Designing a nanobody against a Corynebacterium hydrolase

The site on this Corynebacterium hydrolase posed a mixed chemical problem. It offered strand backbone with hydrogen-bonding groups to satisfy, nonpolar side chains to cover, and nearby charges of both signs. A nanobody had to accommodate them all in one orientation. The structures and changes in binding described here were all computed, and none was measured.

Target sequence: MKLSGFAAGPYQTNCFVVCGEHSDEAVIIDPGMGAYEHVMRIVEQAGATPAAVLLTHGHLDHTRDAARFDVPVYIHPEDEFMLEGGKGLPENSRTLFDAGSMELPKEVRPLDDGTTLSFADTTFTVRHAPGHSPGSVLLLTEYEGQAGPVFSGDVLFRGSIGRTDFANSDPEAMRETLRGPVWDLDDELAVLPGHGPTTTMGQERASNPFLLQANPDR

Starting nanobody: ELQLVESGGGLVQAGGSLTVSCAASGFTISSYSMGWSRQAPGKERELVAMILRRGTEFYADTVEGRFTISRDNAKNTLYLQMNSLKPEDTAMYYCVADSNNRLLEDPDDYDYWGQGTQVTVSG

This is the structural model for those sequences.
């Protein structure tokens, strides 16, 4: 599994590119505003071709360039409506990301809980993780029988969690997400969030105040 | 004593290739996240590549597709194969290790550093 990443757009959203050792496929995760040109440089230099876009959730800072790759776009069905020009999102966000000119993906496919996908020699397993958004997911990876990193989107950050004060957010769903799908992650897993630096699940279980507050009896 | 010793640096023409290596002693490299950081004169240190305990490879976008990180657990040695070298790859290359199995982006997060090996790309 070969992975690179960079921060894109006004919110410095982490975009990731996953390539395999035995495949010419590239998987693109959360291509934000301006990410298309950067990703295309990476994949060209690697001798790869985009095969899929995987979206951790539907917010515009993660999705803005998704349609530009002209490949299937995968999103949890609960966030799919946001791909239509930022539908249901704040007006200031839609203005900042120029949502009115955003292309609609030609093909959208579901990331339901428990779904497995295989691209770029990597198996992705989806865990529904609502709270920040209704269709937030964790993407767990496996390569050659070994557990890889988890892409946490805006569910879990180094030392923090995603906001739950948007109109489509659900603080109680986030609490259940932190007690279930997040808490069940292996301590050894690297965590690659939608914003900021990387962490590990073990570090966050030991010291993340929001994760600890959600799990006081553990 | 835990030690990381880099070797294989040198002068190479643009478009050429070079392999640098890092011999570890006093610990087992497969128990650590291992990587390469570089520093060009007058620049900040930057991560070049990492390999996690379970074999996930991470690359800086400036080197993706040109550089390959690998390890030989039997020799307790980390490698960086550098192809299609450019003058901007000129730097001191440091072997780094982290016990927390993280991708390291801040130099202060590394547990162990080597002394470095100079790579100079001309032309």
């Amino acid at each position: 599994m070969k992975l690179s990443g960079f921060a894109a757009g006004p919110y410095q959203t982490n975009c990731f590119v996953v390539c395999g050792e035995h495949s010419d496929e590239a998987v693109i995760i959360d291509p934000g505003m301006g990410a298309y040109e950067h990703v295309m440089r990476i994949v060209e230099q690697a001798g790869a071709t985009p095969a899929a876009v995987l979206l951790t959730h539907g917010h515009l800072d993660h999705t803005r360039d998704a349609a530009r790759f002209d490949v299937p776009v995968y999103i949890h069905p609960e966030d799919e409506f946001m791909l239509e020009g930022g539908k249901g999102l704040p007006e200031n966000s839609r203005t900042l990301f120029d949502a009115g000119s955003m292309e609609l993906p030609k093909e959208v496919r579901p990331l339901d809980d428990g779904t497995t996908l295989s691209f770029a020699d990597t198996t992705f397993t989806v865990r529904h993780a609502p709270g920040h958004s209704p269709g937030s997911v964790l993407l767990l990876t496996e390569y050659e029988g070994q557990a890889g990193p988890v892409f946490s989107g805006d569910v879990l950050f180094r030392g923090s969690i995603g906001r739950t004060d948007f109109a489509n957010s659900d603080p109680e769903a986030m609490r259940e997400t932190l007690r279930g799908p997040v808490w069940d992650l292996d301590d050894e897993l690297a965590v690659l969030p939608g914003h900021g630096p990387t962490t590990t699940m073990g570090q966050e279980r030991a010291s993340n105040p929001f994760l600890l507050q959600a799990n006081p009896d553990r | 004593e835990l030690q990381l010793v880099e070797s294989g640096g040198g002068l190479v023409q643009a478009g050429g290739s070079l392999t640098v290596s890092c011999a570890a002693s006093g610990f087992t490299i497969s128990s650590y996240s291992m990587g390469w950081s570089r520093q060009a004169p007058g620049k900040e240190r930057e991560l070049v590549a990492m390999i996690l305990r379970r074999g996930t490879e991470f690359y800086a976008d400036t080197v993706e597709g040109r550089f390959t990180i690998s390890r030989d657990n039997a020799k307790n040695t980390l490698y960086l194969q550098m192809n299609s070298l450019k003058p901007e790859d000129t730097a001191m290359y440091y072997c780094v290790a982290d016990s927390n199995n993280r991708l390291l982006e801040d130099p202060d997060d590394y547990d162990y550093w080597g002394q470095g090996t100079q790579v100079t790309v001309s032309g």

Numbering runs sequentially along each chain, without an antibody scheme, and residues are the binder's unless identified as the target's. At the start, CDR2 paired backbone to backbone with the target's N-terminal segment, framework residues met the helix bearing target H38 and I42, and CDR3 reached target R158, T198, T200 and Q203. Each trial was made from and compared with the baseline, the best design up to that point.

Trial 1 made E57Y in CDR2. The glutamate formed backbone hydrogen bonds with target M1 and L3, while its charge lay near the similarly negative target E21. The variant ranked lower and had no reliable modelled position. Removing an apparent repulsion was not enough, perhaps because the ring fitted poorly beside the paired backbones.

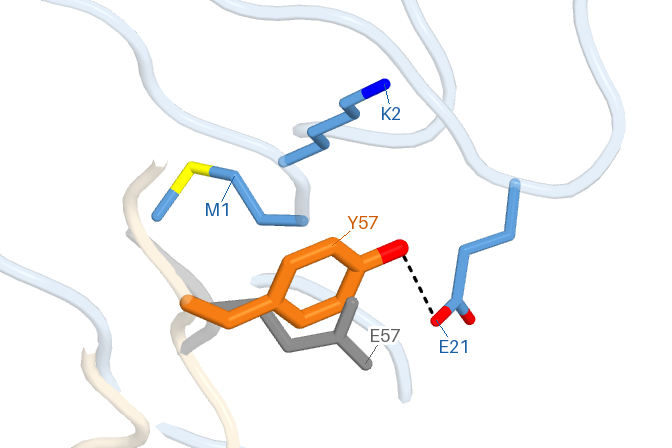
E57Y is shown with the old side chain in gray, the new one in orange, and target M1, K2 and E21 in blue. Each close-up shows one of several predicted models, with close polar atoms joined by dashes; the text counts only contacts that most of the models share.

Trial 2 made R102L in CDR3, where the arginine rested against target T200 and hydrogen-bonded to target Q203. The modelled interaction got weaker, and its geometry was uncertain. A leucine side chain cannot hydrogen-bond, so losing the link to target Q203 was a plausible cost.

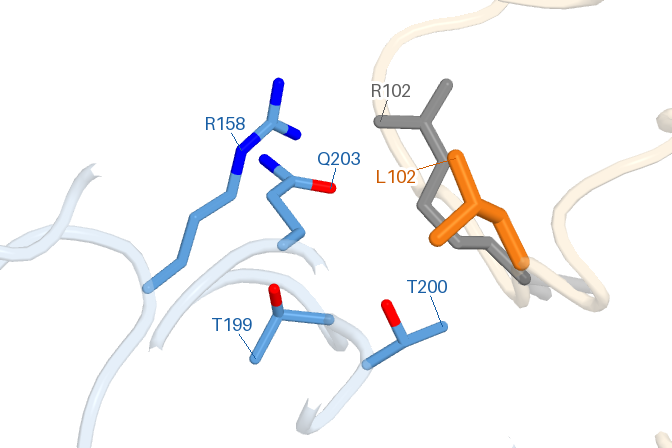
R102L is shown with target R158, T199, T200 and Q203.

Trial 3 made D109E, lengthening a CDR3 side chain that formed a salt bridge with target R158. This design ranked higher and became the baseline. Glutamate kept the same bridge, and its extra methylene may have let the charges meet with less strain.

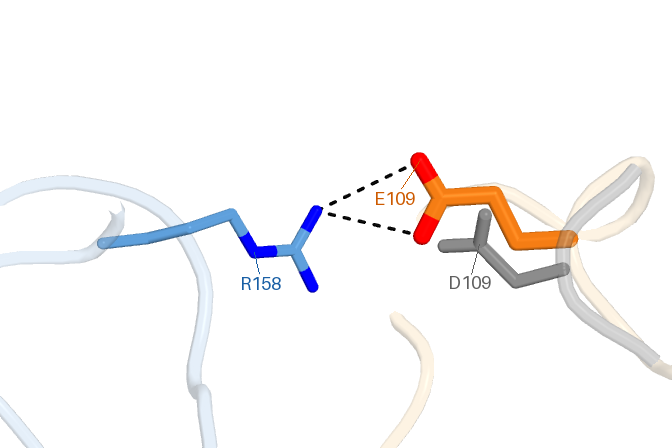
D109E is shown beside target R158.

Trial 4 placed E57T at the residue paired with the backbone of target M1 and L3, near target E21. It ranked far lower, with no dependable placement on the target. Threonine usually suits strands and is much smaller than tyrosine, so bulk could not explain both results. Glutamate apparently contributed something that its contacts did not reveal.

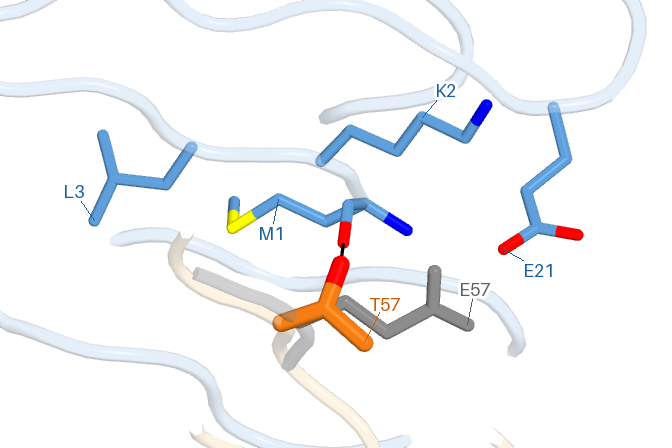
E57T is shown with target M1, K2, L3 and E21.

Trial 5 made R102L on the baseline carrying E109. Here the arginine touched target T200 and bonded to target Q203, but also lay near the positive target R158. The modelled interaction became much weaker, leaving no trustworthy structure. The hydrogen bond seemingly mattered more than any relief from repulsion.

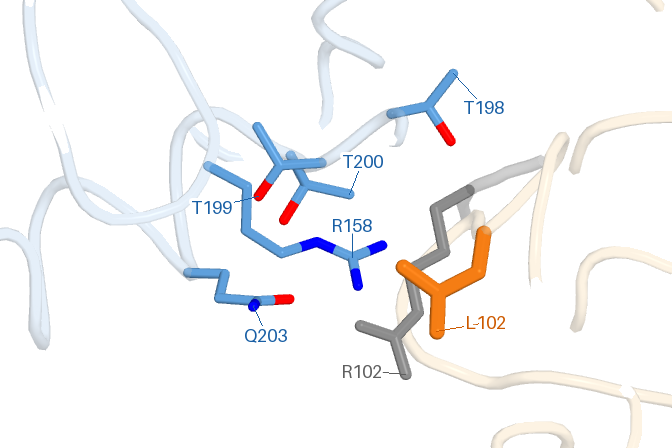
R102L is shown among target R158, T198, T199, T200 and Q203.

Trial 6 combined F58Y with R102L. The phenylalanine lay against target L3 and S4, and the arginine against target T200 and Q203. The pair ranked far lower and could not be placed reliably. Since R102L alone had done likewise, this said little about tyrosine.

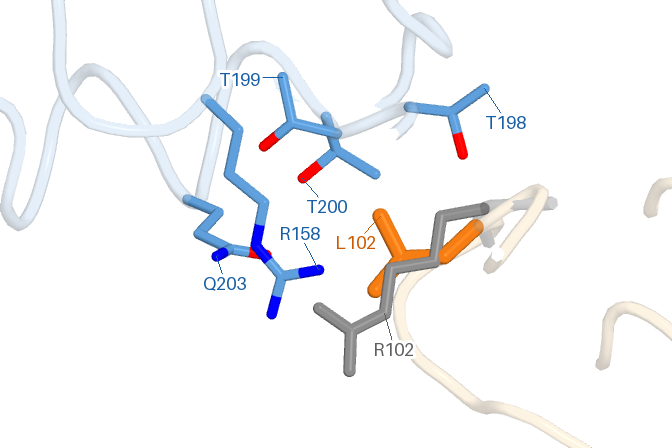
R102L, one of the paired substitutions, is shown near target R158, T200 and Q203.

Trial 7 introduced G55A, T56Y, Y59R and L104D. G55 grazed target M1, T56 sat against target P149, and L104 brushed target T198. Y59 leaned on target K2 and made backbone hydrogen bonds with target L3 and S4. A much weaker modelled interaction followed, with no clear arrangement. Crowding in CDR2 or the new charges could have been responsible, but no substitution was isolated.

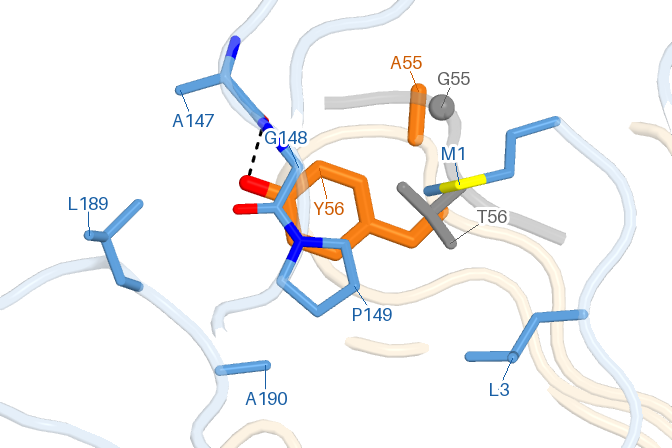
T56Y and G55A are shown near target M1, L3, P149 and A190.

Trial 8 brought together E57L, N100Q, R102L and E105L. E57 paired with target M1 and L3, N100 skimmed target T200, R102 met target T200 and Q203, and E105 had no regular partner. The design ranked far lower, and its position was unresolved. Changes at 57 and 102 had each been costly alone, making them reasonable suspects.

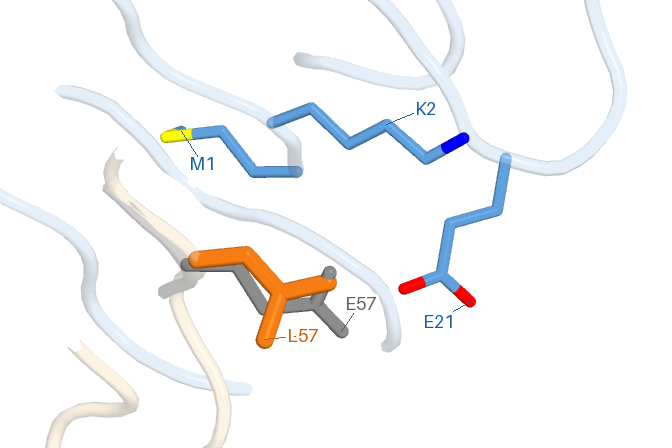
E57L is shown with target M1, K2 and E21.

Trial 9 made F58Y, N100R, L103I and E105Q. F58 lay against target L3 and S4, and N100 only just reached target T200. L103 touched target L192 and T198, with a backbone hydrogen bond to the latter, while E105 made no lasting contact. The modelled interaction got stronger, and all four substitutions entered the baseline.

Y58 kept its packing and added a hydrogen bond to the backbone of target G5, while R100 bonded to target Q203. I103 retained the contact with target L192 and the backbone bond, and Q105 remained unengaged. The added hydrogen bonds may have helped, although the credit could not be divided.

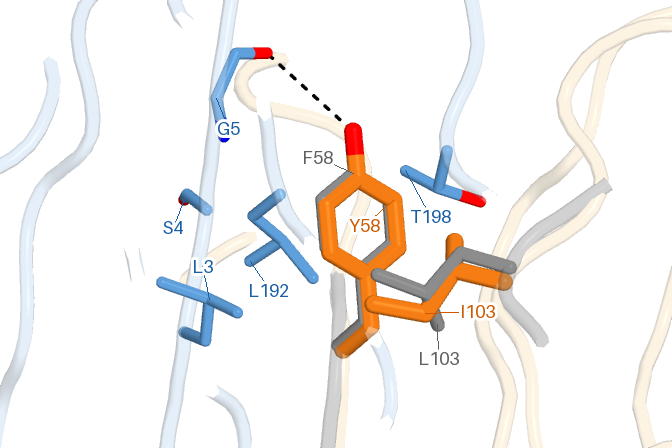
F58Y and L103I are shown with target L3, S4, G5, L192 and T198.

Trial 10 made Y59M and R100N. The tyrosine rested on target K2 and paired with target L3, and the arginine bonded to target Q203. This variant ranked far lower. M59 kept the pairing and gained a backbone bond to target S4 but lost the packing on target K2, while N100 merely grazed target T200. In the framework, E64 and R66 lost contact with target Q45, and E64 bonded to target S4. Losing the aromatic packing, the arginine's bond or both probably outweighed the gains.

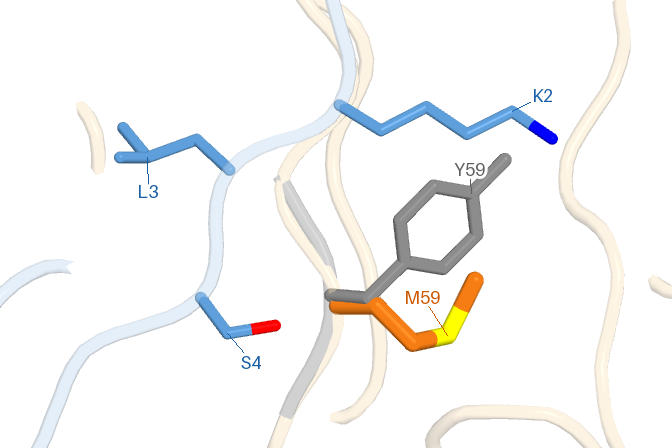
Y59M is shown beside target K2, L3 and S4.

Trial 11 made S99E and Y110A, at CDR3 positions with no persistent target contact. The design ranked higher and became the baseline. Neither new residue engaged the target steadily, but Q105 gained a hydrogen bond to the backbone of target T198, and R102 lost its bond to target Q203. The effect was presumably indirect, perhaps through the shape of the loop.

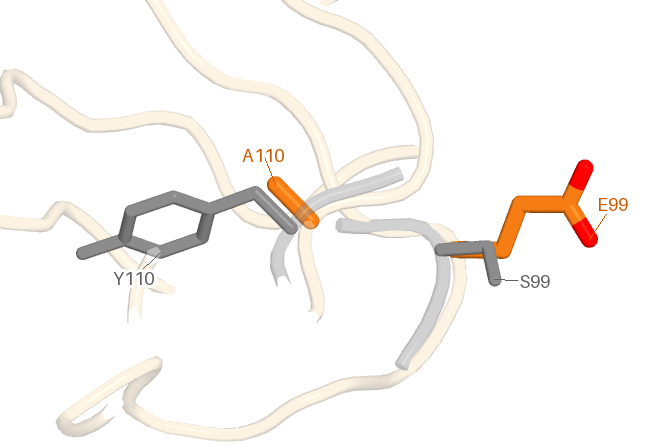
S99E and Y110A are shown, with no target residue close enough to be drawn.

Trial 12 combined Y58L, N101L, R102N and I103E. Y58 covered target L3 and S4, N101 bonded to the backbone of target E188, and R102 touched target T200. I103 lay against target L192 and bonded through its backbone to target T198. The modelled interaction got far weaker, with no credible arrangement. A carboxylate beside the nonpolar target L192 was one likely penalty among several.

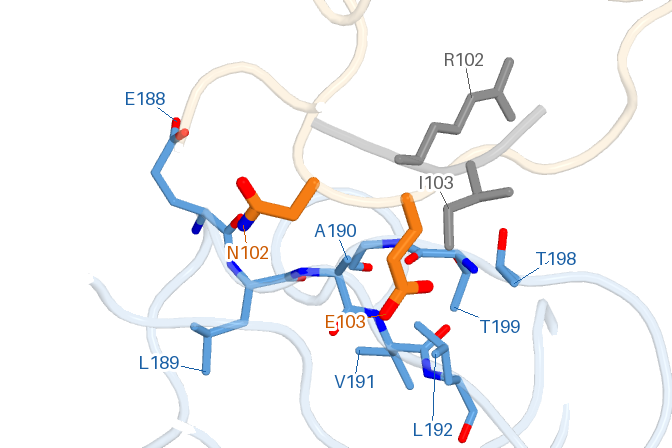
I103E and R102N are shown laid onto the earlier design's pose, near target E188, L192, T198 and T200.

Trial 13 made Y59I and E109D, changing the residue that met target K2 and L3 and the one that bridged to target R158. It ranked far lower, and the complex was poorly defined. The shorter acid had already been the less favored, and losing the ring may have added to the cost.

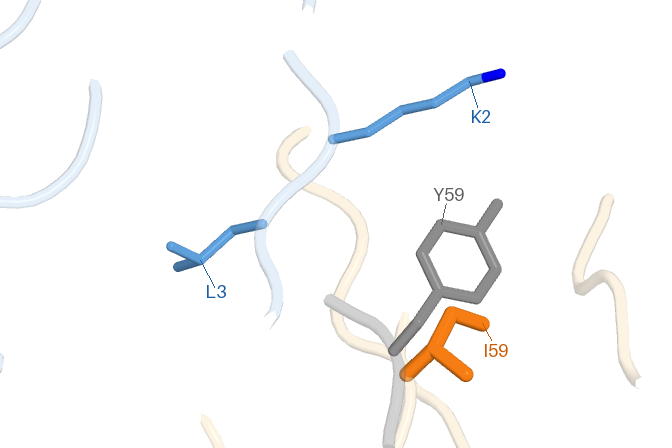
Y59I is shown with target K2 and L3.

Trial 14 introduced S33A, R54G, R102D and I103L. S33 in CDR1 had no stable contact, and R54 brushed target Q146 and A147. R102 lay on target T200 near target R158, and I103 met target L192 and T198. The design ranked far lower and lacked a reliable placement. Any benefit from reversing the charge near target R158 was hidden, and added flexibility from glycine was only one possible cause.

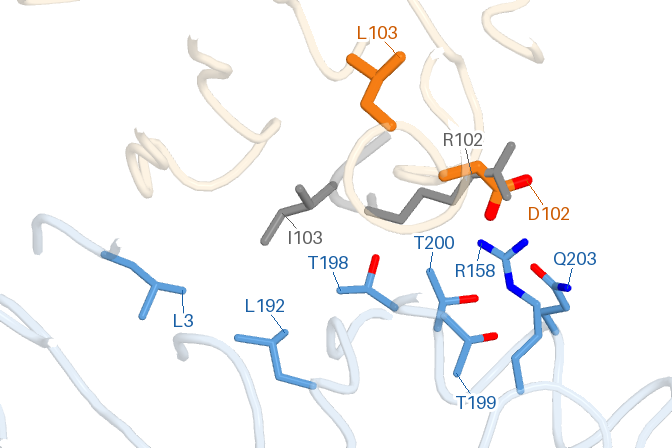
R102D and I103L are shown laid onto the earlier design's pose, near target R158, L192, T198 and T200.

Trial 15 made R102L alone. In this baseline, the arginine rested against target T200 and sat close to target R158. The modelled interaction got stronger, and the substitution was carried forward. Leucine settled against target T198, T199 and T200, whose methyl groups can suit a nonpolar neighbor.

Wherever R102L had ranked lower, it had removed a hydrogen bond to target Q203. By now R100 supplied such a bond and R102 did not, so leucine could probably improve packing and relieve repulsion at little cost.

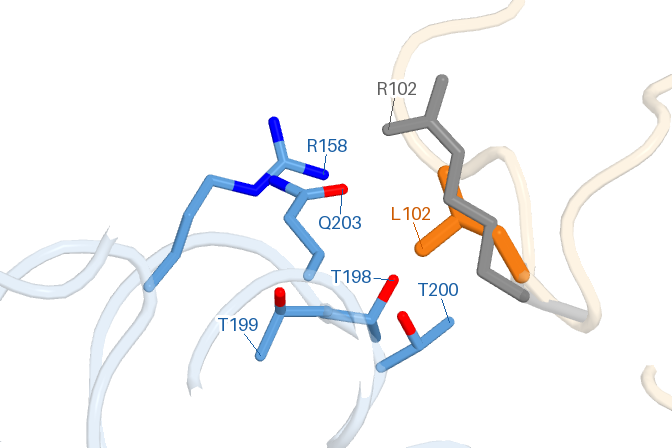
R102L is shown alongside target R158, T198, T199, T200 and Q203.

Trial 16 made Q105E and E109D. The glutamine touched target T198 and bonded to its backbone, and the glutamate bridged to target R158. The variant ranked lower, so the baseline stood. E105 kept those contacts, added a hydrogen bond to target T198 and touched target P197. Packing on target T198 passed from L102 to I103. However, D109 held no steady contact, and R53 lost a salt bridge with target E188. The lost bridges probably outweighed the local gains.

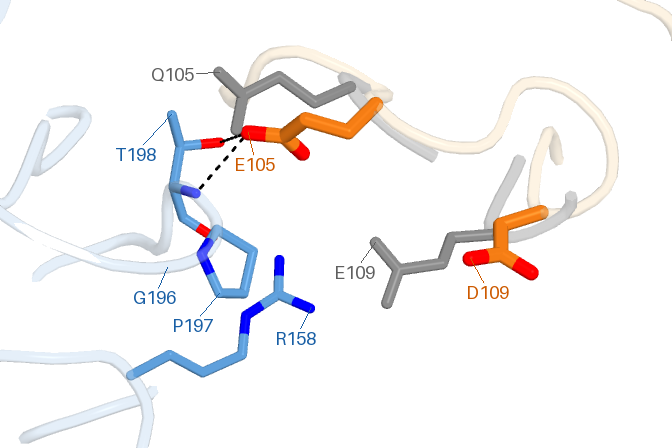
Q105E and E109D are shown with target R158, G196, P197 and T198.

The best design was therefore that of trial 15, carrying F58Y, S99E, N100R, R102L, L103I, E105Q, D109E and Y110A. It ranked far higher than the start, and its interface was predicted with confidence.

Final nanobody: ELQLVESGGGLVQAGGSLTVSCAASGFTISSYSMGWSRQAPGKERELVAMILRRGTEYYADTVEGRFTISRDNAKNTLYLQMNSLKPEDTAMYYCVADERNLILQDPDEADYWGQGTQVTVSG

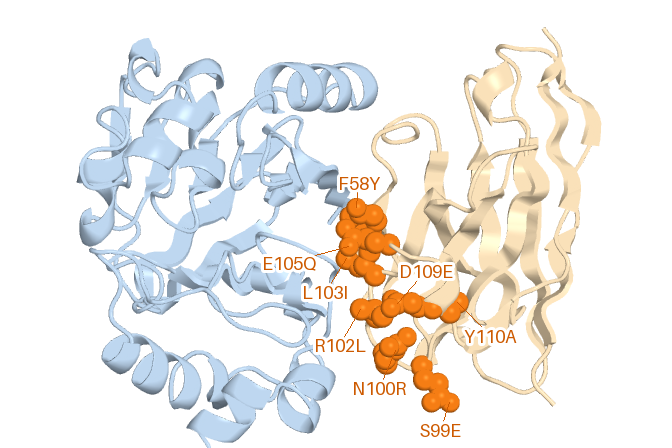
The whole final complex is shown with the target in pale blue, the binder in pale orange, and side chains that differ from the start as orange spheres.

The predictions favored a binder whose CDR2 paired with the backbone of target M1 and L3, with glutamate at 57 and aromatic rings at 58 and 59, although the rings were never tested alone. Around this pairing, T56 met target P149, R53 bridged to target E188, and framework D61, E64 and R66 lay along the target's helix.

In CDR3, they favored a hydrogen-bond donor reaching target Q203, here R100, and a polar N101 facing the backbone of target E188. They also favored nonpolar side chains at 102 and 103 against the target's threonines and L192, glutamine at 105 beside target T198, and glutamate over aspartate at 109 for target R158. The changes to avoid were replacing E57, shortening E109, and removing R102 while it still bonded to target Q203. On weaker evidence from combined substitutions, the predictions also disfavored losing the ring at 59 or placing a charge at 103.